The binder covers a patch of an exonuclease from Moraxellaceae where several strands lie beside a stretch of helix and loop. This surface mixes charged and polar side chains with exposed backbone and a few hydrophobic groups. The binder is a 118-residue nanobody, numbered sequentially along its chain rather than by an antibody scheme. All structures and changes in binding here are computed, not measured.

Target sequence: MNFVTIDVETANSDVGSICQIGLAKYLNGKLIDTYSTLILPQTSFSRQNIEVHGITSSMVKDAPSMYDIYGQILKLGLS

Starting nanobody: QVQLQESGGGLVQAGGSLRLSCAASGTIFSNDIMGWYRQAPGKEREFVATILSPGATDYADSVKGRFTISRDNAKNTVYLQMNSLKPEDTAVYYCAVLAISPFSRRYWGQGTQVTVSS

The two are predicted to dock like this:
Amino acid sequence: MNFVTIDVETANSDVGSICQIGLAKYLNGKLIDTYSTLILPQTSFSRQNIEVHGITSSMVKDAPSMYDIYGQILKLGLS
Amino acid sequence: QVQLQESGGGLVQAGGSLRLSCAASGTIFSNDIMGWYRQAPGKEREFVATILSPGATDYADSVKGRFTISRDNAKNTVYLQMNSLKPEDTAVYYCAVLAISPFSRRYWGQGTQVTVSS
Repeated sequence: MNFVTIDVETANSDVGSICQIGLAKYLNGKLIDTYSTLILPQTSFSRQNIEVHGITSSMVKDAPSMYDIYGQILKLGLS
Repeated sequence: QVQLQESGGGLVQAGGSLRLSCAASGTIFSNDIMGWYRQAPGKEREFVATILSPGATDYADSVKGRFTISRDNAKNTVYLQMNSLKPEDTAVYYCAVLAISPFSRRYWGQGTQVTVSS
């Protein structure tokens, strides 16, 4: 079975407020590649979400946006 | 697998100081996020402090200016310097690590008791 898994943390309750992403690529059930990074979200952080995962706005201020890493996501999925 | 062990808790008078340490066994990467949480009797666990790097920290409003989080990546250790302690700081303090590669995983320590007497 060939697939890519996606795991995210969000800055607030908006599902699009991704502040961390991790991807793992499996080929024939075997893990063959990974990619993970903090993400600069387009929305602010809620205290509730910070209390769950510990990621804050100061940690992501220099992080790539989802726009910046889109190519890495496609590369992992296409190869 | 990561295991976390807190130390440095104890009984201290109001206005005093304590330094908590949390040593991690296993692999901790510099881009993993480390932090401290606390739970007082009858209350939900609450966020205290988090750190990625010296310029990437955050604190609960109730501890800002009094508590300082730091980490030593060579020793896989996170510290919490607690100054100007108050009775309301009395709680079990838990170390936490958010490992973000290849999957987001959170690890917790067993906790260390901090008791601040008036």

At the outset, the nanobody's CDR1 and CDR2 loops gather around target Met59, its framework meets target Glu51, and CDR3 reaches from target His53 across the strands. Each mutant is compared with the parent sequence, meaning the best design up to that point.

## Mutant 1

Would the mutant with isoleucine 51 to leucine and leucine 52 to tryptophan be preferred over the parent sequence for engaging the target?

Prediction: No, the parent is expected to bind better. In CDR2, Leu52 rests against target Met59, which Ile51 only grazes. The mutant has no reliable pose, so its contacts are unknown. Tryptophan may be too bulky here, but either mutation could be responsible.

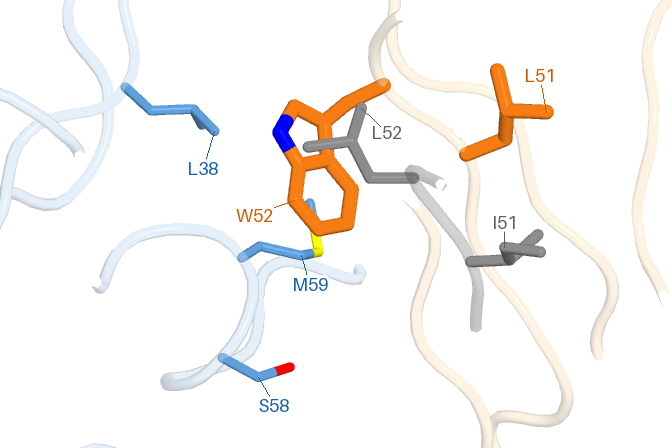
Leucine 51 and tryptophan 52 near target Ser58 and Met59, with old side chains gray, new ones orange and target residues blue. Dashes in these pictures mark polar contacts in a single prediction; the text goes by what most predictions agree on, which may be fewer bonds.

## Mutant 2

Is isoleucine 100 to tryptophan an upgrade?

Prediction: No, a downgrade. Ile100 in CDR3 lies against target Gln20 and makes a backbone hydrogen bond to target Ser36. Tryptophan leaves the binding position uncertain, perhaps because its large ring keeps the loop from approaching the strands.

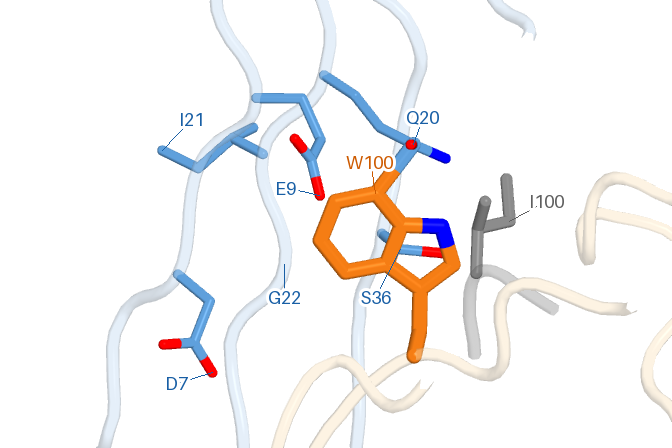
Isoleucine 100 to tryptophan, with target Gln20 and Ser36.

## Mutant 3

With isoleucine 33 to tyrosine, alanine 56 to phenylalanine and serine 104 to arginine, is binding increased, decreased or unchanged?

Prediction: Decreased. The nanobody's Ile33 and Ala56 both touch target Met59, Ile33 also meets target Ile55, and Ser104 hydrogen bonds to target Asp7 and Glu9. No dependable complex emerges for the mutant. All three replacements are larger, so crowding is plausible, though its source cannot be singled out.

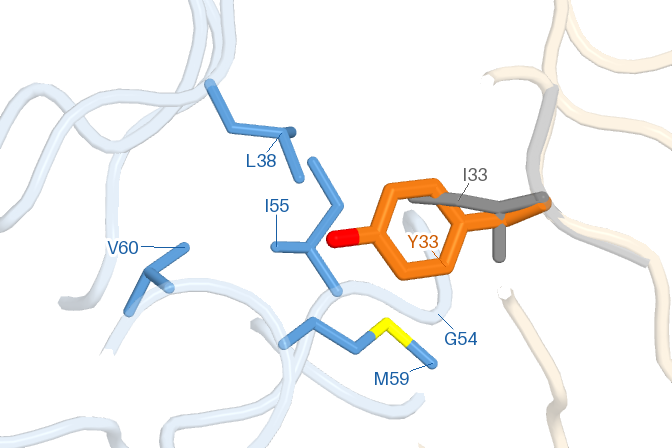
Isoleucine 33 to tyrosine, overlaid on the parent pose near target Ile55 and Met59.

## Mutant 4

Would leucine 98 to tyrosine with isoleucine 100 to leucine engage the target better than the parent sequence?

Prediction: No, the parent has the better modelled binding. Its Leu98 sits against target His53 and Ile55, and its Ile100 against target Gln20. The mutant cannot be placed with confidence. Reshaping two CDR3 contacts at once may spoil the loop's fit.

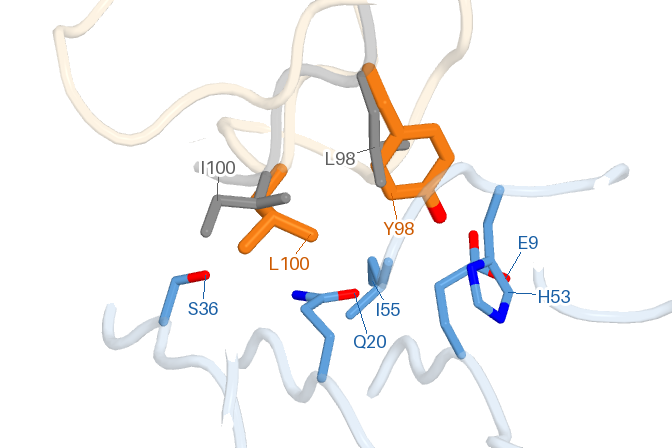
Tyrosine 98 and leucine 100, overlaid on the parent pose near target Gln20, His53 and Ile55.

## Mutant 5

Is aspartate 58 to glutamate an upgrade?

Prediction: No, a downgrade. Asp58 in CDR2 forms a salt bridge with target Arg47 and touches target Thr56. Glutamate keeps the charge but yields no settled pose, suggesting that the length of the side chain matters too.

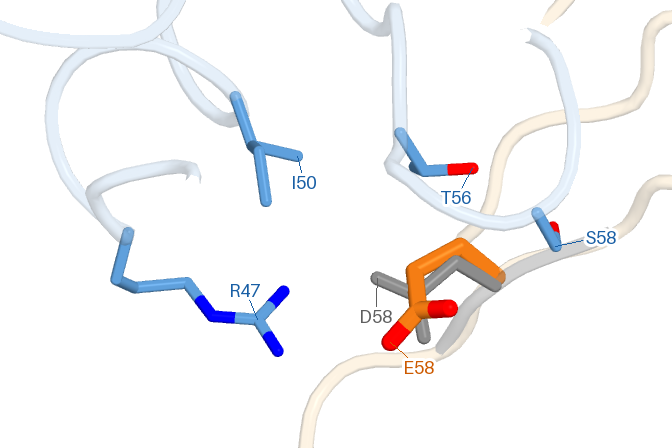
Aspartate 58 to glutamate, overlaid on the parent pose near target Arg47 and Thr56.

## Mutant 6

Does leucine 52 to tyrosine leave binding increased, decreased or unchanged?

Prediction: Decreased. Leu52 gives target Met59 a compact hydrophobic partner, and with tyrosine the complex becomes uncertain. Together with the earlier tryptophan mutant, this suggests that aromatic rings fit this spot poorly.

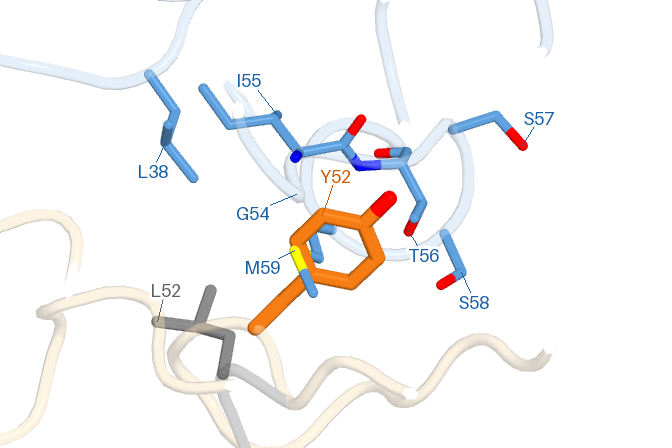
Leucine 52 to tyrosine, overlaid on the parent pose near target Ser58 and Met59.

## Mutant 7

Would leucine 98 to tyrosine alone be preferred over the parent sequence?

Prediction: No, the parent is expected to bind better. Tested alone, this mutation is enough to leave the nanobody without a trustworthy pose. A broad, rigid ring may not fit where Leu98 meets target His53 and Ile55.

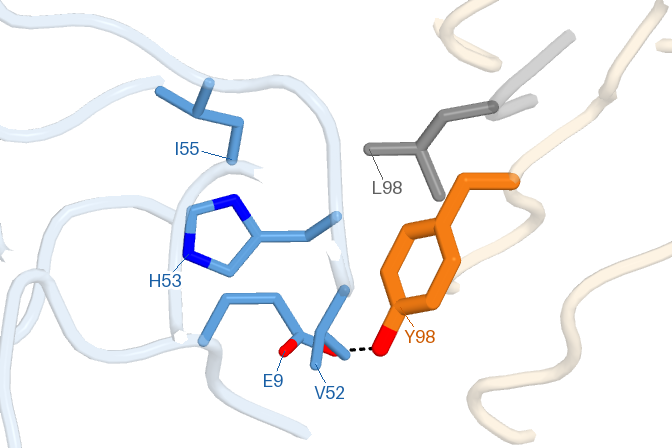
Leucine 98 to tyrosine, with target Glu9, His53 and Ile55.

## Mutant 8

Is the combination of threonine 50 to valine, isoleucine 100 to methionine and arginine 106 to lysine an upgrade?

Prediction: No, a downgrade. Nanobody Thr50 hydrogen bonds to the backbone of target Gly54, and Arg106 to that of target Val52 and His53. Valine lacks threonine's hydroxyl, lysine offers fewer hydrogen bond donors than arginine, and methionine reshapes the side chain facing target Gln20. Any of these could matter, and the mutant's pose is too uncertain to say which.

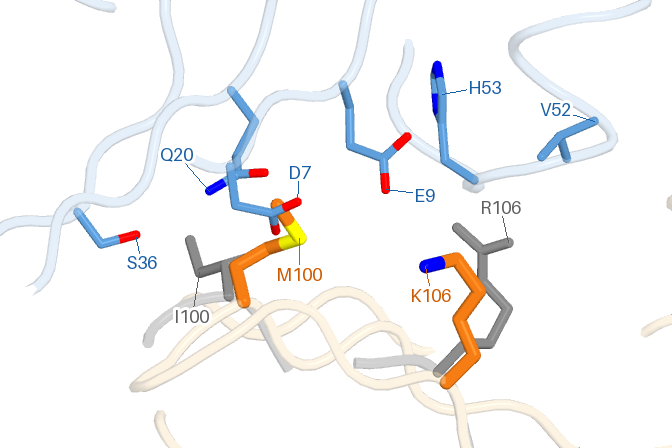
Methionine 100 and lysine 106, overlaid on the parent pose near target Gln20, Val52 and His53.

## Mutant 9

With isoleucine 51 to valine, leucine 98 to tyrosine and serine 101 to arginine, is binding increased, decreased or unchanged?

Prediction: Decreased. In the parent, Ile51 only brushes target Met59, and Ser101 target Ser36. The mutant finds no clear binding position, but Tyr98 has that effect alone, so little is learned about the other two mutations.

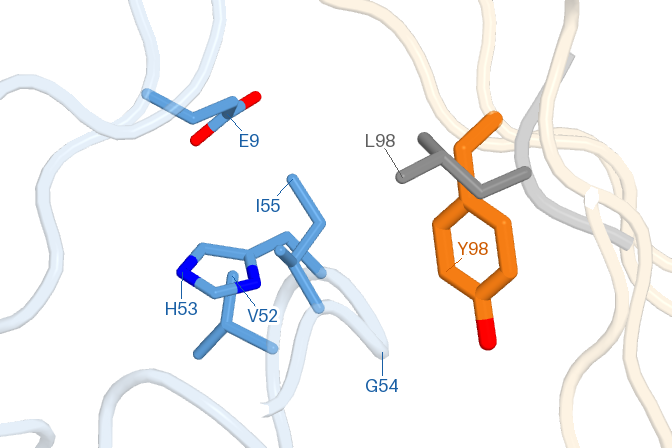
Leucine 98 to tyrosine, with target Val52, His53 and Ile55.

## Mutant 10

Would threonine 57 to leucine with aspartate 58 to glutamine be preferred for engaging the target?

Prediction: No, modelled binding favors the parent. Its Thr57 makes a backbone hydrogen bond to target Ser58, and its Asp58 pairs with target Arg47. Neutral glutamine cannot form that salt bridge, a plausible cost, although the mutant lacks a reliable pose and leucine may contribute.

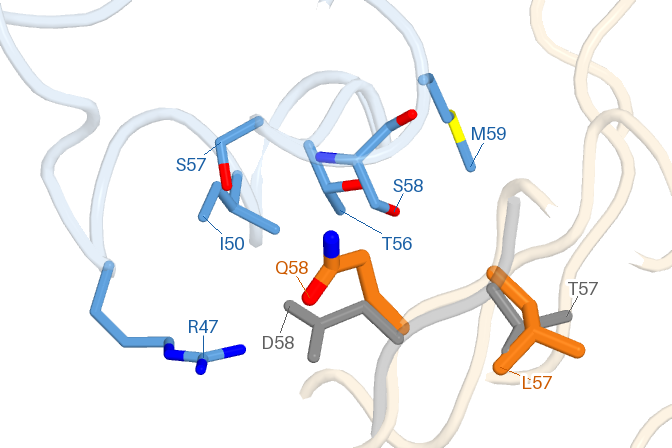
Leucine 57 and glutamine 58, overlaid on the parent pose near target Arg47 and Ser58.

## Mutant 11

Is serine 101 to glycine an upgrade?

Prediction: Yes, an upgrade. Ser101 in CDR3 hardly reaches target Ser36, whereas Gly101 makes a backbone hydrogen bond to target Gln20. Glycine's small size and flexibility probably let the loop settle differently. The gain comes despite losing the Ile100 hydrogen bond to target Ser36 and the packing of framework Tyr37 and Phe47 against target Glu51 and Ile50, respectively. This mutant becomes the parent sequence.

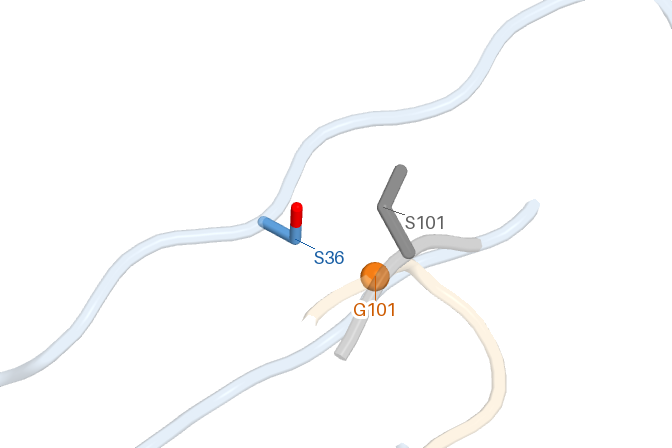
Serine 101 to glycine, with target Ser36.

## Mutant 12

With phenylalanine 29 to serine, leucine 98 to lysine and arginine 105 to glutamate, is binding increased, decreased or unchanged?

Prediction: Increased. Lys98 keeps leucine's contacts with target His53 and Ile55 and adds a salt bridge to target Glu9. Its slender chain can pack while carrying a positive charge to the acid. Nanobody positions 29 and 105 make no lasting contact before or after, so lysine is the likeliest cause, though it is not tested alone. Nanobody Phe103 loses touch with target Tyr26, and Ser104 loses its backbone hydrogen bond to target Asp7. All three mutations carry forward.

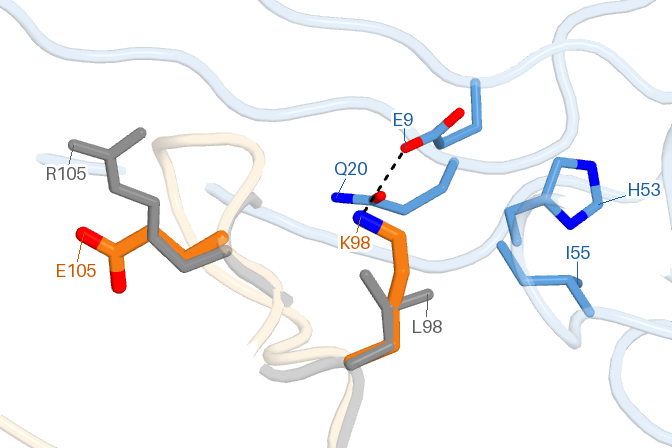
Lysine 98 and glutamate 105, with target Glu9, His53 and Ile55.

## Mutant 13

Would alanine 56 to leucine with proline 102 to glutamine be preferred over the parent sequence?

Prediction: No, the parent is expected to bind far better. Its Ala56 touches target Met59 and its Pro102 touches target Thr34, while the mutant has no dependable pose. Leucine may crowd CDR2, or losing proline may loosen CDR3.

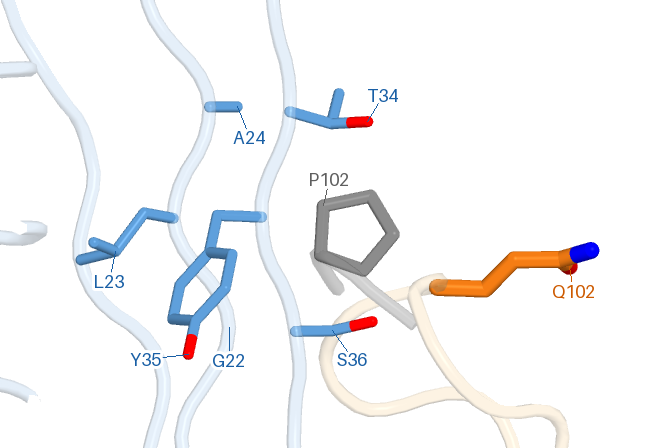
Proline 102 to glutamine, overlaid on the parent pose near target Ala24 and Thr34.

## Mutant 14

Is glycine 55 to threonine with serine 104 to asparagine an upgrade?

Prediction: Yes, an upgrade. By now Ser104 only skims target Asp7 and Glu9. The longer Asn104 packs against target Asp7 and Gln20, hydrogen bonding to the backbone of the first and to the second as well. Nanobody Lys98 and the Ala99 backbone also gain hydrogen bonds to target Gln20, while Ile100 shifts from that residue to target Thr37. Nanobody position 55 stays marginal to target Ser58, so the amide's polar network probably explains the gain, though the mutations are not separated. Both are kept.

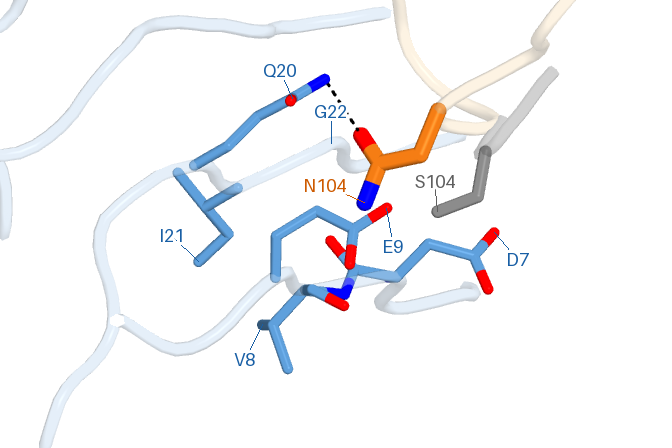
Serine 104 to asparagine, with target Asp7, Val8 and Gln20.

## Mutant 15

With tyrosine 59 to asparagine and alanine 99 to leucine, is binding increased, decreased or unchanged?

Prediction: Increased. Nanobody position 59 remains at the fringe of target Arg47, and Leu99 keeps alanine's backbone hydrogen bond to target Gln20. The contacts do not explain the improvement. Both mutations join the parent sequence.

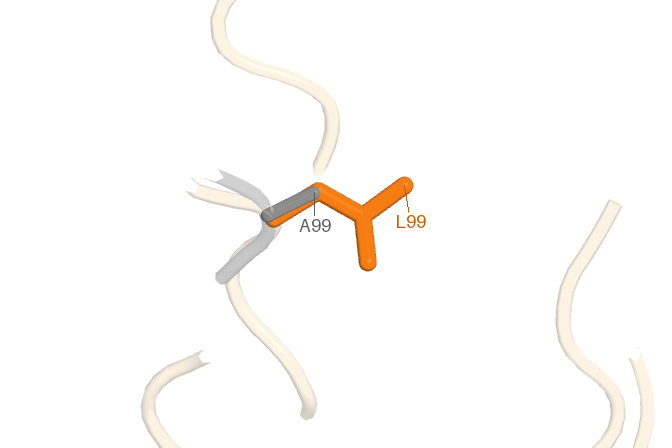
Alanine 99 to leucine, with no target residue near enough to be drawn.

## Mutant 16

Would the mutant with aspartate 58 to valine, asparagine 59 to leucine and proline 102 to isoleucine be preferred?

Prediction: No, the parent's modelled binding is far better. Valine cannot replace Asp58's salt bridge to target Arg47, and isoleucine removes the rigid proline lying against target Thr34. Asn59 has little contact to lose. With the mutant's placement uncertain, the blame cannot be divided.

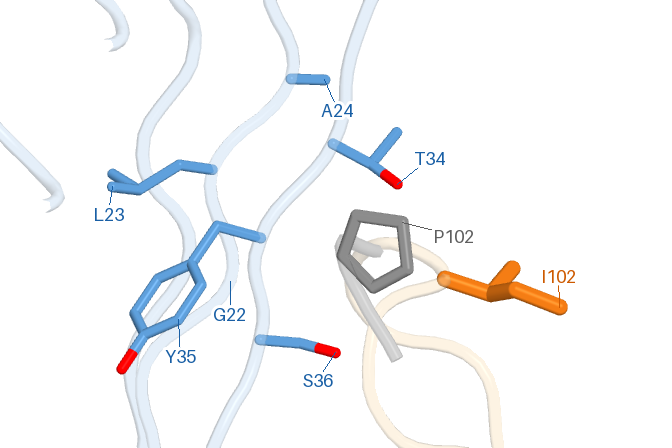
Proline 102 to isoleucine, overlaid on the parent pose near target Thr34 and Ser36.

## Mutant 17

Is isoleucine 51 to proline with lysine 98 to leucine an upgrade?

Prediction: No, a large downgrade, with no reliable pose. Leucine cannot supply Lys98's salt bridge to target Glu9 or its hydrogen bond to target Gln20. Ile51 scarcely meets target Met59, but proline there could distort the base of CDR2, so the loss cannot be assigned to position 98 alone.

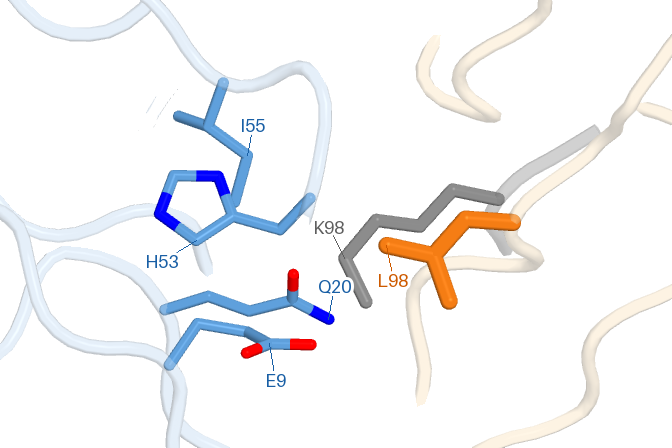
Lysine 98 to leucine, overlaid on the parent pose near target Glu9 and Gln20.

## Mutant 18

Does glycine 101 to histidine leave binding increased, decreased or unchanged?

Prediction: Greatly decreased. Gly101 now only lightly touches target Gln20, Gly22 and Ser36, whereas His101 packs against target Thr34 and hydrogen bonds to it. However, nanobody Pro102 loses target Thr34, Asn104 loses its hydrogen bond to target Gln20, and Phe103 moves from target Ala24 to Asp7 and Gly22. Histidine seems to win its contacts by displacing the rest of the loop.

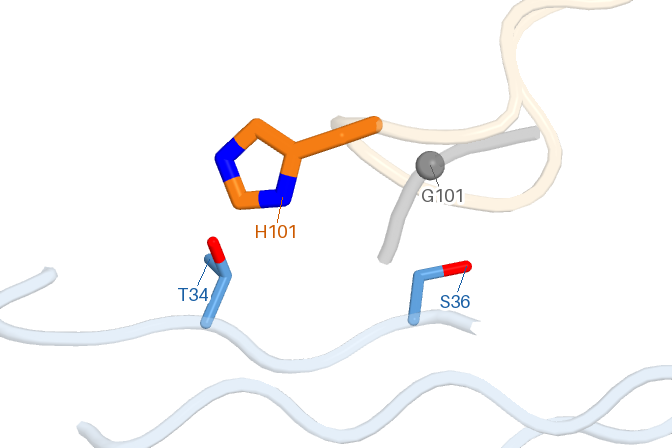
Glycine 101 to histidine, with target Thr34 and Ser36.

## What this target wants

The best design overall is mutant 15, which has a confidently modelled interface and is predicted to bind far better than the start. It carries Ser29, Thr55, Asn59, Lys98, Leu99, Gly101, Asn104 and Glu105.

Final nanobody: QVQLQESGGGLVQAGGSLRLSCAASGTISSNDIMGWYRQAPGKEREFVATILSPTATDNADSVKGRFTISRDNAKNTVYLQMNSLKPEDTAVYYCAVKLIGPFNERYWGQGTQVTVSS

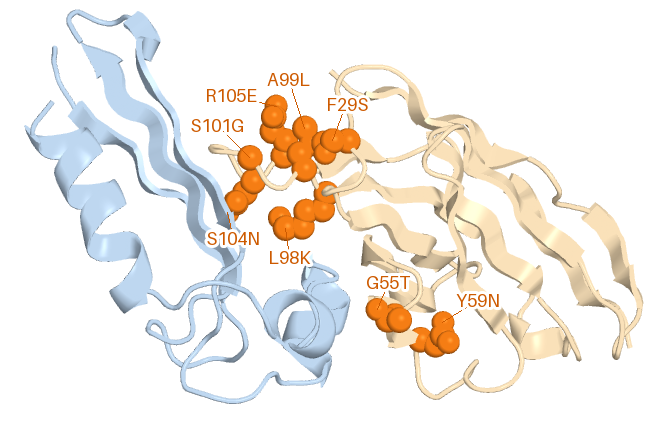
The final complex, with the target pale blue, the nanobody pale orange and side chains that differ from the start as orange spheres.

Along the target's strands, the predictions favor a close-fitting CDR3 with well-placed polar groups. Lys98 supplies a long, positive side chain for target Glu9, and joins Asn104's short amide and the Leu99 backbone in hydrogen bonding to target Gln20. Glycine suits position 101, apparently leaving room for Pro102 and Phe103 to meet target Thr34 and Ala24. Ile100 packs against target Thr37 and Leu38 and regains its backbone hydrogen bond to target Ser36.

On the helix and loop side, they favor keeping the compact, hydrophobic Ile33, Leu52 and Ala56 around target Met59, and the short, acidic Asp58 opposite target Arg47. Nanobody Tyr37, Thr50 and Arg106 hydrogen bond to the target's backbone from Glu51 to Gly54.

The clearest things to avoid, each predicted to weaken binding alone, are tyrosine at nanobody position 52 or 98, tryptophan at 100, histidine at 101 and glutamate at 58. Replacing Pro102 also looks risky, although it is only tested alongside other mutations.